User: My starting design is an antibody Fv against a rhodanese domain-containing protein from Bacillales. How does it sit on the target?

Target: MKTIKPVELSNRLQKNEEVFILDVRAEEKYNHYHIKEQYIHSVNIEKTHIFDENDMESISSLPKDKEIIITCTTGNSARKCAEILAEKEFNVTLLEGGITAWKDYKATK

Starting design: VH: QVQLVQSGAEVKKPGASVKVSCKASGYTFTKYQMHWVRQAPGQGLEWMGYIYARLGSRKYNEKFKGKATMTSDTSASTAYMELSSLRSDDTAVYYCARRGSSGNFYFAYWGQGTTVTVSS VL: DIVMTQSPSTLSASVGDRVTITCKASQSISKYLAWYQQKPGKAPKLLISDASTLQSGVPSRFSGSGSGTEFTLTISSLQPDDFATYFCQQRLRSPSTFGQGTKLEIK

Backbone model:
């Protein structure tokens, strides 16, 4: 499974590369804070909808023809969701360390 | 090769409980959800729920919430379904089922079924 | 819950006949439908996934079509081994639901 570090993601954004992010945290956490920048398209689908093998409806809006960077708070839940989505033929990449690592990286910039 | 082998038939009285087992072999037990499907005599199939041992997560069809309890023993590669407070309309064949591989999310593998008969 | 309704409930046919079984969903399920075959005393067997994808080891006389709300299973030339009960299943939305079944009998 492909992974991306915060520095690598930041470098892509600095090059004006469009990025699609899937945040699998609860809607309340997403609404309070999520990764938001000019070239980021961000969506929220709570992880239990992805775990449920019977629920194709919740993921129907996700693109199949572009990379999806998956994140949660620390990356653990996102890794599990990425494995399921990869089995469903989505092009998935895990953000290493999740939102916590992203915030730490941005704080040192 | 994937195999799902279920425990034998059970005859129970109303009010009792029963625990059906499903022993998996031929794959890494924790990589896949185990689903349970019920078939009452002469009737169609009903999805009851799943257990996902890797994530420690379960989901029940609302119809069976409070009736069925799904558990697993990872060291024995075995899923369990317990039915409580049995009534005569719980008489059915109970199947365990697993998805296929390589993006096939339909039930490619089934246990042989466990007949549970509830009679007074 | 998405209701799956099969027709006919029972179908009588002869060896060599072309038969068609219909499954209708109470709302659109896109392509997320499977067909199963079940013989008496046996577990169901997956025939077709995602409306039209034939499973390995299933004879090519079986085919599936449809999307949205209406789906068909077709057996192009019925063989003795095909007398069984057939179920459709949707997997778009939890809880997953099955049709009530179509019993295919020898005429």
């Amino acid at each position: 499974m492909k992974t991306i570090k915060p520095v690598e993601l930041s470098n892509r954004l600095q090059k004006n590369e469009e990025v699609f992010i899937l945040d699998v945290r609860a809607e309340e956490k997403y609404n309070h804070y999520h990764i938001k920048e000019q070239y980021i398209h961000s969506v929220n689908i709570e992880k239990t909808h992805i775990f449920d093998e019977n629920d194709m409806e919740s993921i129907s809006s996700l693109p199949k023809d572009k990379e999806i960077i998956i994140t949660c708070t620390t990356g653990n839940s996102a890794r599990k969701c990425a494995e399921i989505l990869a089995e469903k033929e989505f092009n998935v990449t895990l953000l290493e360390g999740g939102i916590t690592a992203w915030k730490d990286y941005k704080a040192t910039k | 090769q994937v195999q799902l082998v279920q425990s034998g038939a059970e005859v129970k009285k109303p009010g009792a409980s029963v625990k059906v087992s499903c022993k998996a072999s031929g794959y890494t037990f924790t990589k896949y959800q185990m689903h349970w499907v019920r078939q009452a005599p002469g009737q169609g199939l009903e999805w009851m729920g799943y257990i996902y041992a890797r994530l420690g997560s379960r989901k029940y069809n609302e119809k069976f919430k409070g009736k069925a309890t799904m558990t697993s023993d990872t060291s024995a590669s075995t899923a369990y379904m317990e039915l409580s407070s049995l009534r005569s309309d719980d008489t059915a064949v109970y199947y365990c089922a697993r998805r296929g591989s390589s993006g096939n999310f339909y039930f490619a593998y089934w246990g042989q079924g466990t007949t549970v008969t509830v009679s007074s | 819950d998405i209701v799956m309704t099969q027709s006919p409930s029972t179908l009588s046919a002869s060896v060599g006949d072309r038969v068609t079984i219909t499954c209708k969903a109470s709302q659109s399920i896109s392509k997320y439908l499977a067909w199963y075959q079940q013989k008496p005393g046996k577990a169901p067997k997956l025939l077709i996934s995602d409306a039209s994808t034939l499973q390995s080891g299933v004879p090519s006389r079986f085919s599936g079509s449809g999307s949205g709300t209406e789906f068909t299973l077709t057996i192009s030339s019925l063989q003795p081994d095909d007398f069984a009960t057939y179920f459709c299943q949707q997997r778009l939305r939890s809880p997953s639901t099955f049709g009530q079944g179509t019993k295919l009998e020898i005429k």

Model: All structures and changes in binding here are computed predictions, not measurements. Residues are numbered sequentially along each chain.

The Fv covers an acidic loop of the target, from Asp52 to Glu57, and the helical surface beside it. VH Lys59, VL Arg91 and VL Arg93 form salt bridges with the loop's Asp52, Glu53 and Glu57, respectively, while VH Arg54 and Arg99 pair with the target's helical Glu83 and Glu87. Among these charges lie nonpolar contacts, with VH Leu55 against target Phe51, and VL Tyr32 and Leu92 against target Met56.

Each mutant is compared with the parent, meaning the best design so far.

User: What does G103L in VH do?

Model: It ranks about the same as the parent, so glycine stays. This CDR-H3 position only grazes target Glu87 in the parent. Leucine reaches target Lys88 and Glu89, but nearby VH Phe105 loses its packing against target Glu53 and Glu87. The gain and the loss may cancel.

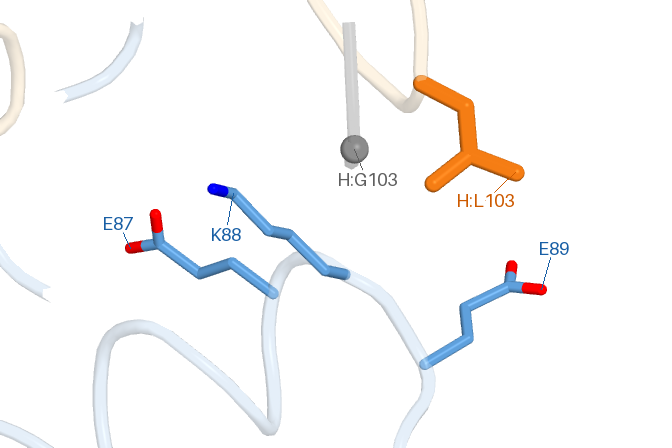
VH G103L near target Glu87, Lys88 and Glu89, with the old side chain in gray, the new one in orange and target residues in blue. These views use one predicted model apiece and draw its polar contacts as dashes; the text follows the consensus of the predictions, so the two can differ.

User: And R93K in VL?

Model: The ranking hardly moves, and the parent keeps arginine. Lysine preserves the hydrogen bond between the CDR-L3 backbone and that of target Asn54. It rests against target Glu57 without arginine's salt bridge, while VH Tyr50 gains a hydrogen bond to the backbone of target Asp52. A long, positive side chain seems sufficient here, even without that particular bridge.

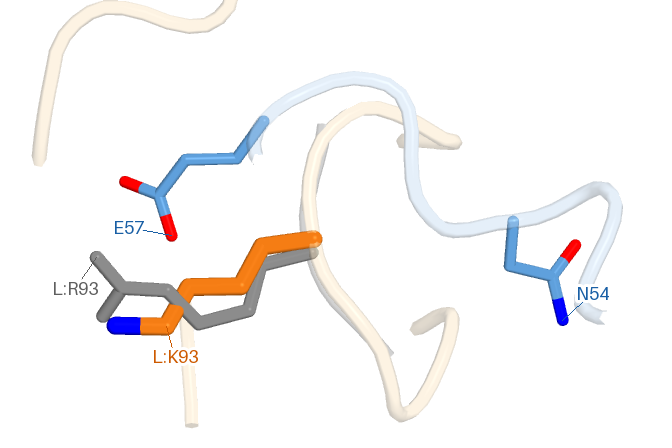
VL R93K beside target Asn54 and Glu57.

User: What about R93I at the same position?

Model: That mutant ranks worse. Isoleucine also lies against target Glu57, but the salt bridge and the backbone hydrogen bond to target Asn54 are gone. The comparison with lysine suggests that the cost comes from removing positive charge beside an acidic loop, from a branched side chain disturbing the backbone pairing, or from both.

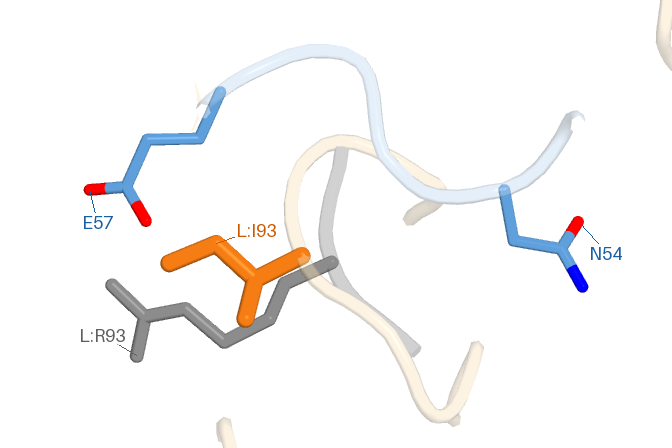
VL R93I with target Asn54 and Glu57.

User: How does VL R93Y compare?

Model: It ranks far worse, so Arg93 remains. The mutant cannot be placed reliably on the target, leaving no new contacts to interpret. A bulky, neutral ring may fit poorly where arginine meets target Asn54 and Glu57, but that is conjecture.

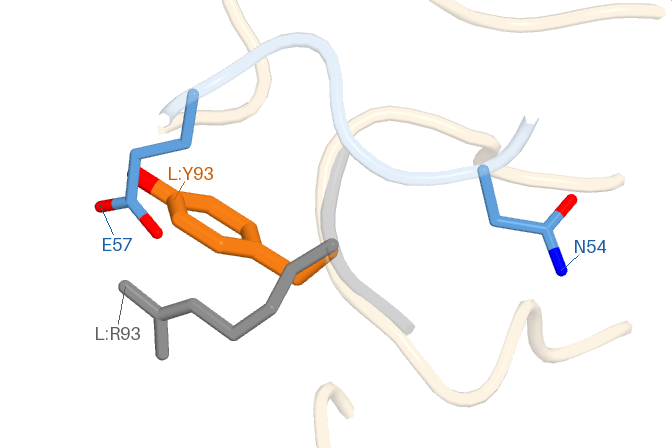
VL R93Y overlaid on the parent's pose, with target Asn54 and Glu57.

User: What happens with Q33S in VH?

Model: This change ranks worse and is dropped. In CDR-H1, glutamine hydrogen-bonds to the backbone of target Phe51 and lies against target Glu53. The shorter serine hydrogen-bonds to Glu53 instead.

The surroundings shift too. VH Tyr50 takes over bonding to the Phe51 backbone and VL Ser94 bonds to target Asn54, while VH Phe105 loses its packing on target Glu53 and VL Ser96 its packing on Asn54. The new hydrogen bonds apparently do not make up for glutamine's reach and the lost packing.

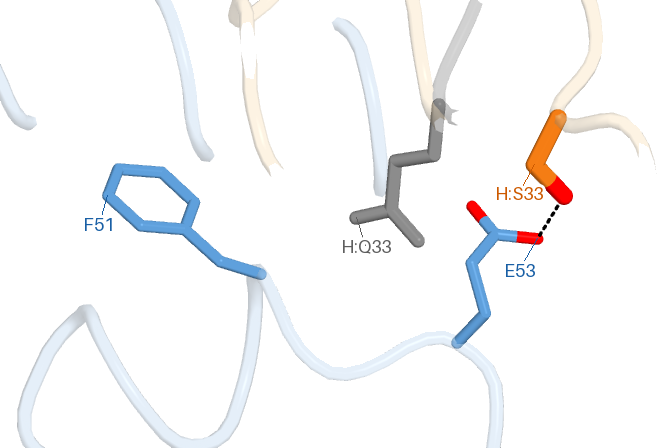
VH Q33S next to target Phe51 and Glu53.

User: How does VH F105H fare?

Model: It ranks worse than the parent. Phenylalanine in CDR-H3 spans the target's loop and helix, touching Glu53, Glu87 and Lys88. Histidine keeps Lys88 and picks up target Met56 but leaves the glutamates, and VH Tyr52 settles against target Ile84. Charged side chains have nonpolar stems, which the larger, more hydrophobic phenyl ring probably covers better.

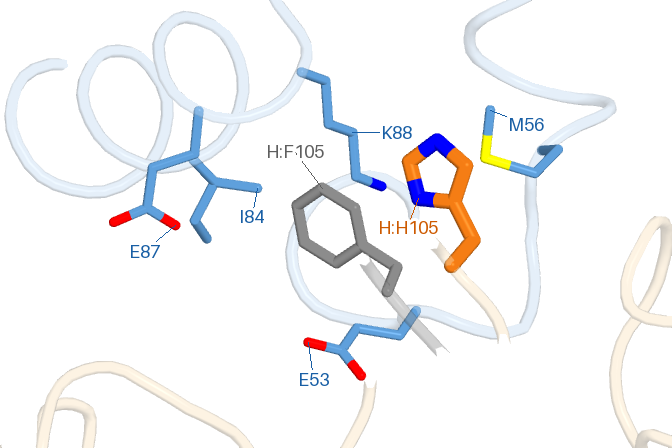
VH F105H among target Glu53, Met56, Ile84, Glu87 and Lys88.

User: What is the effect of Y52W in VH?

Model: The mutant ranks better and becomes the parent. Tyrosine at this CDR-H2 position only brushes target Ile84, whereas tryptophan sits against both Ile84 and target Phe51. Its larger ring system seems to reach a hydrophobic patch that tyrosine leaves mostly uncovered.

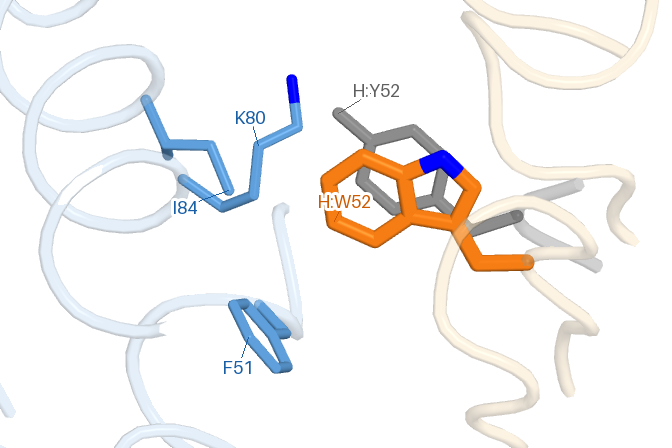
VH Y52W with target Phe51, Lys80 and Ile84.

User: On that parent, what does VH K59Y do?

Model: It ranks worse, so lysine stays. This CDR-H2 lysine lies along target Asp52 and forms a salt bridge with it. Tyrosine makes only marginal contact there, and VL Ser96 also loses its packing against target Asn54. The missing charge pair is the likeliest cause, since a neutral ring cannot replace it.

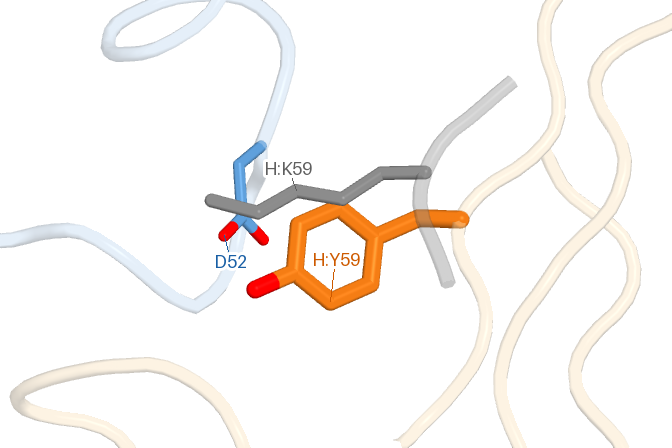
VH K59Y beside target Asp52.

User: What about G103N in VH?

Model: It ranks level with the parent and is not kept. Where glycine skims target Glu87, asparagine hydrogen-bonds to target Glu89. Such a bond may be worth little if it merely replaces bonds that both groups would make with water.

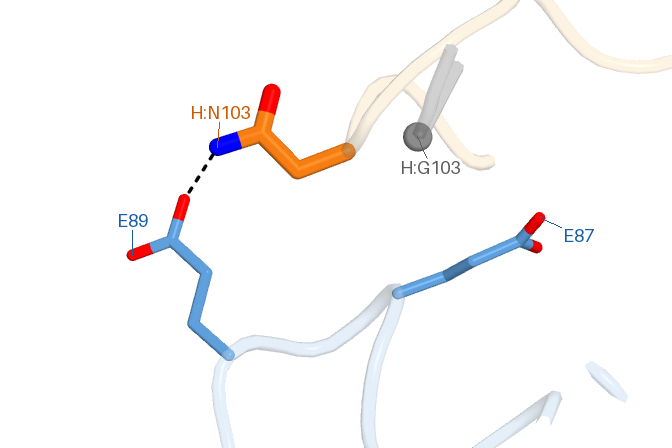
VH G103N near target Glu87 and Glu89.

User: And Y32I in VL?

Model: This one ranks worse, and tyrosine is retained. Either residue at this CDR-L1 position touches target Met56, so the direct contact does not explain the difference. Nearby, VL Arg91 trades its hydrogen bond to the backbone of target Glu53 for a salt bridge with that residue, bonds to target Asn54 and moves away from target Lys88. VH Trp47 meets Asn54, while VH Phe105 comes off Glu53. A flat aromatic ring may simply suit methionine better than a short, branched side chain does.

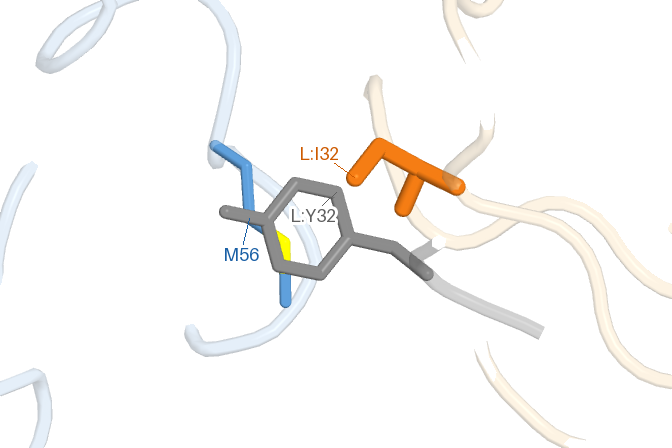
VL Y32I against target Met56.

User: How does W52F in VH come out?

Model: It ranks worse, leaving tryptophan in place. Phenylalanine gives up the packing against target Phe51 and scarcely reaches target Ile84, although VL Arg91 gains contact with target Glu53. Tyrosine falls short in the same way, which suggests that this position depends on ring size and that being aromatic is not enough.

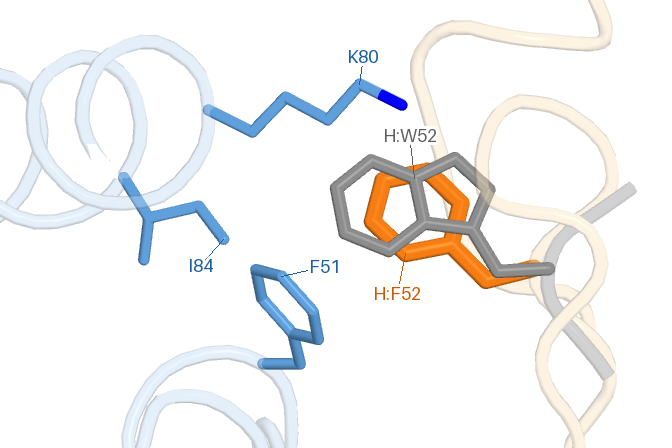
VH W52F with target Phe51, Lys80 and Ile84.

User: What does L92Y in VL do?

Model: It ranks better and is carried forward alongside VH Trp52. Like leucine, tyrosine in CDR-L3 makes backbone-to-backbone hydrogen bonds with target Met56 and Glu57 and rests against them. The ring may cover this stretch more fully, though the contacts do not establish that.

Elsewhere, VL Arg91 exchanges its bond to the backbone of target Glu53 for packing and a salt bridge, and draws away from target Lys88. VH Trp47 meets target Asn54, and VH Phe105 leaves Glu53. Much the same shifts accompany VL Y32I, which ranks worse, so they are a doubtful explanation for the gain.

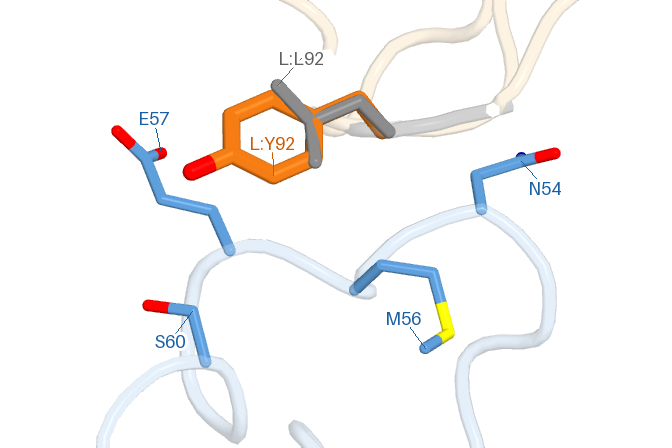
VL L92Y alongside target Asn54, Met56, Glu57 and Ser60.

User: How about G103R in VH?

Model: The ranking is essentially unchanged, and glycine stays. In this parent, the glycine backbone hydrogen-bonds to target Glu87. Arginine keeps that bond, adds another to the Glu87 backbone, lies against Glu87 and target Glu89, and forms a salt bridge with Glu89. The cost of ordering a flexible side chain may offset these gains. With leucine and asparagine also making no difference, the side chain here seems to matter little to predicted binding.

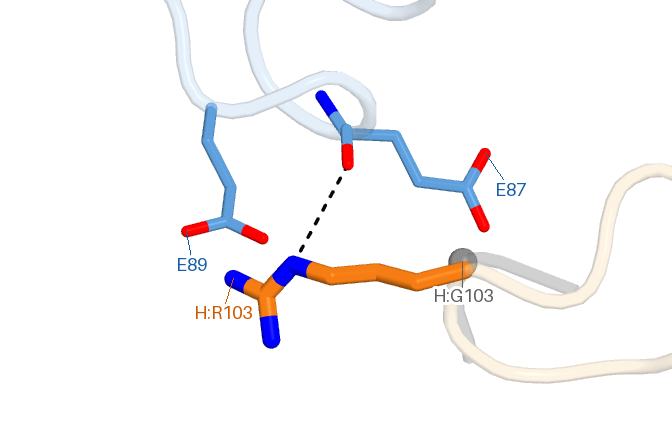
VH G103R near target Glu87 and Glu89.

User: What happens with Y92F in VL?

Model: Mutant and parent rank about equally, so tyrosine remains. Phenylalanine keeps the same backbone hydrogen bonds and packing with target Met56 and Glu57. Since it lacks only the hydroxyl, tyrosine's advantage over leucine probably comes from the ring.

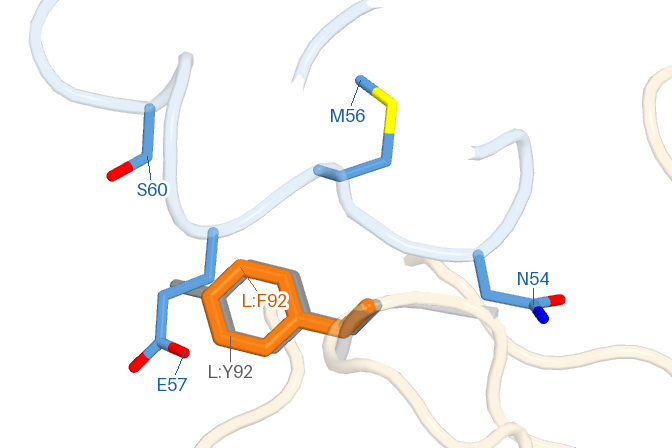
VL Y92F alongside target Asn54, Met56, Glu57 and Ser60.

User: And S96V in VL?

Model: This mutant ranks better and becomes the parent. Both serine and valine at this CDR-L3 position touch target Asn54, but valine offers more nonpolar surface and may fill the space more snugly.

Contacts also rearrange along the target's loop. VH Tyr50 hydrogen-bonds to the backbone of target Asp52, VH Trp52 reaches target Glu53, and VH Arg99 goes from packing against Glu53 to forming a salt bridge with it. Meanwhile, VH His35 loses its hydrogen bond to Glu53 and VH Trp47 leaves Asn54. Part of the benefit may therefore be indirect.

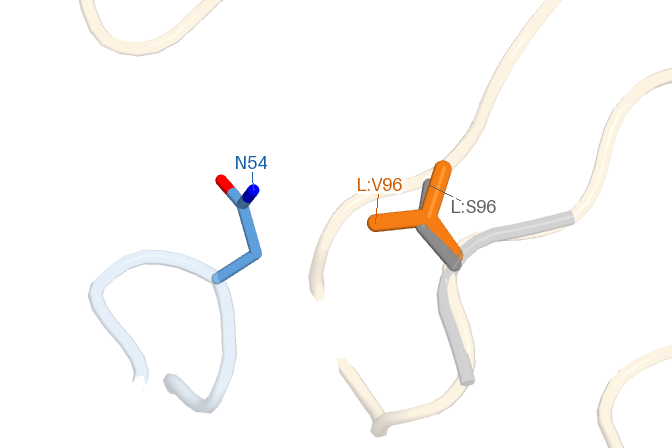
VL S96V next to target Asn54.

User: Which design ranks best overall?

Model: The one combining VH Y52W, VL L92Y and VL S96V. It ranks far better than the starting design, and its interface is predicted with confidence.

Final design: VH: QVQLVQSGAEVKKPGASVKVSCKASGYTFTKYQMHWVRQAPGQGLEWMGYIWARLGSRKYNEKFKGKATMTSDTSASTAYMELSSLRSDDTAVYYCARRGSSGNFYFAYWGQGTTVTVSS VL: DIVMTQSPSTLSASVGDRVTITCKASQSISKYLAWYQQKPGKAPKLLISDASTLQSGVPSRFSGSGSGTEFTLTISSLQPDDFATYFCQQRYRSPVTFGQGTKLEIK

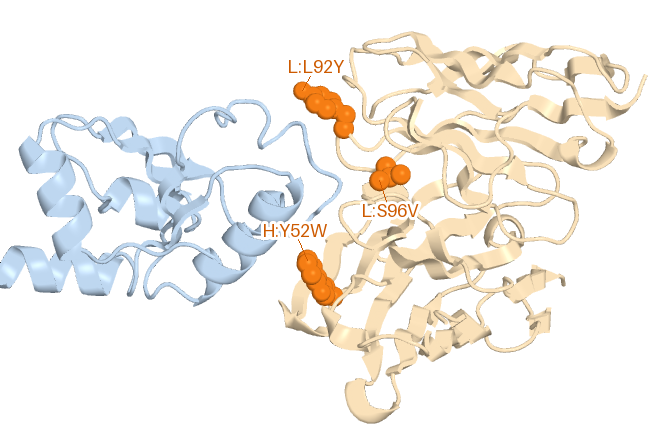
The whole final complex, with the target in pale blue, the binder in pale orange and the side chains that differ from the start as orange spheres.

User: What does this target want from a binder?

Model: The predictions favor positive side chains facing its acidic loop and helix. In the final design, VH Lys59 pairs with target Asp52, VH Arg54 with target Glu83, VH Arg99 with target Glu53 and Glu87, and VL Arg93 with target Glu57. Of these, only VH 59 and VL 93 are probed by mutants, and lysine serves about as well as arginine at VL 93.

Between the charges, they favor close packing: tryptophan at VH 52 against target Ile84 and Glu53, phenylalanine at VH 105 across loop and helix, and valine at VL 96 against target Asn54. Around target Met56, they prefer tyrosine at VL 32 and either tyrosine or phenylalanine at VL 92. Glutamine at VH 33 supplies a hydrogen bond to the backbone of target Phe51.

They argue against isoleucine and especially tyrosine at VL 93, tyrosine at VH 59, and the smaller replacements tried at VH 33, VH 52, VH 105 and VL 32. At VH 103, glycine is enough, since extra contacts there bring no predicted gain.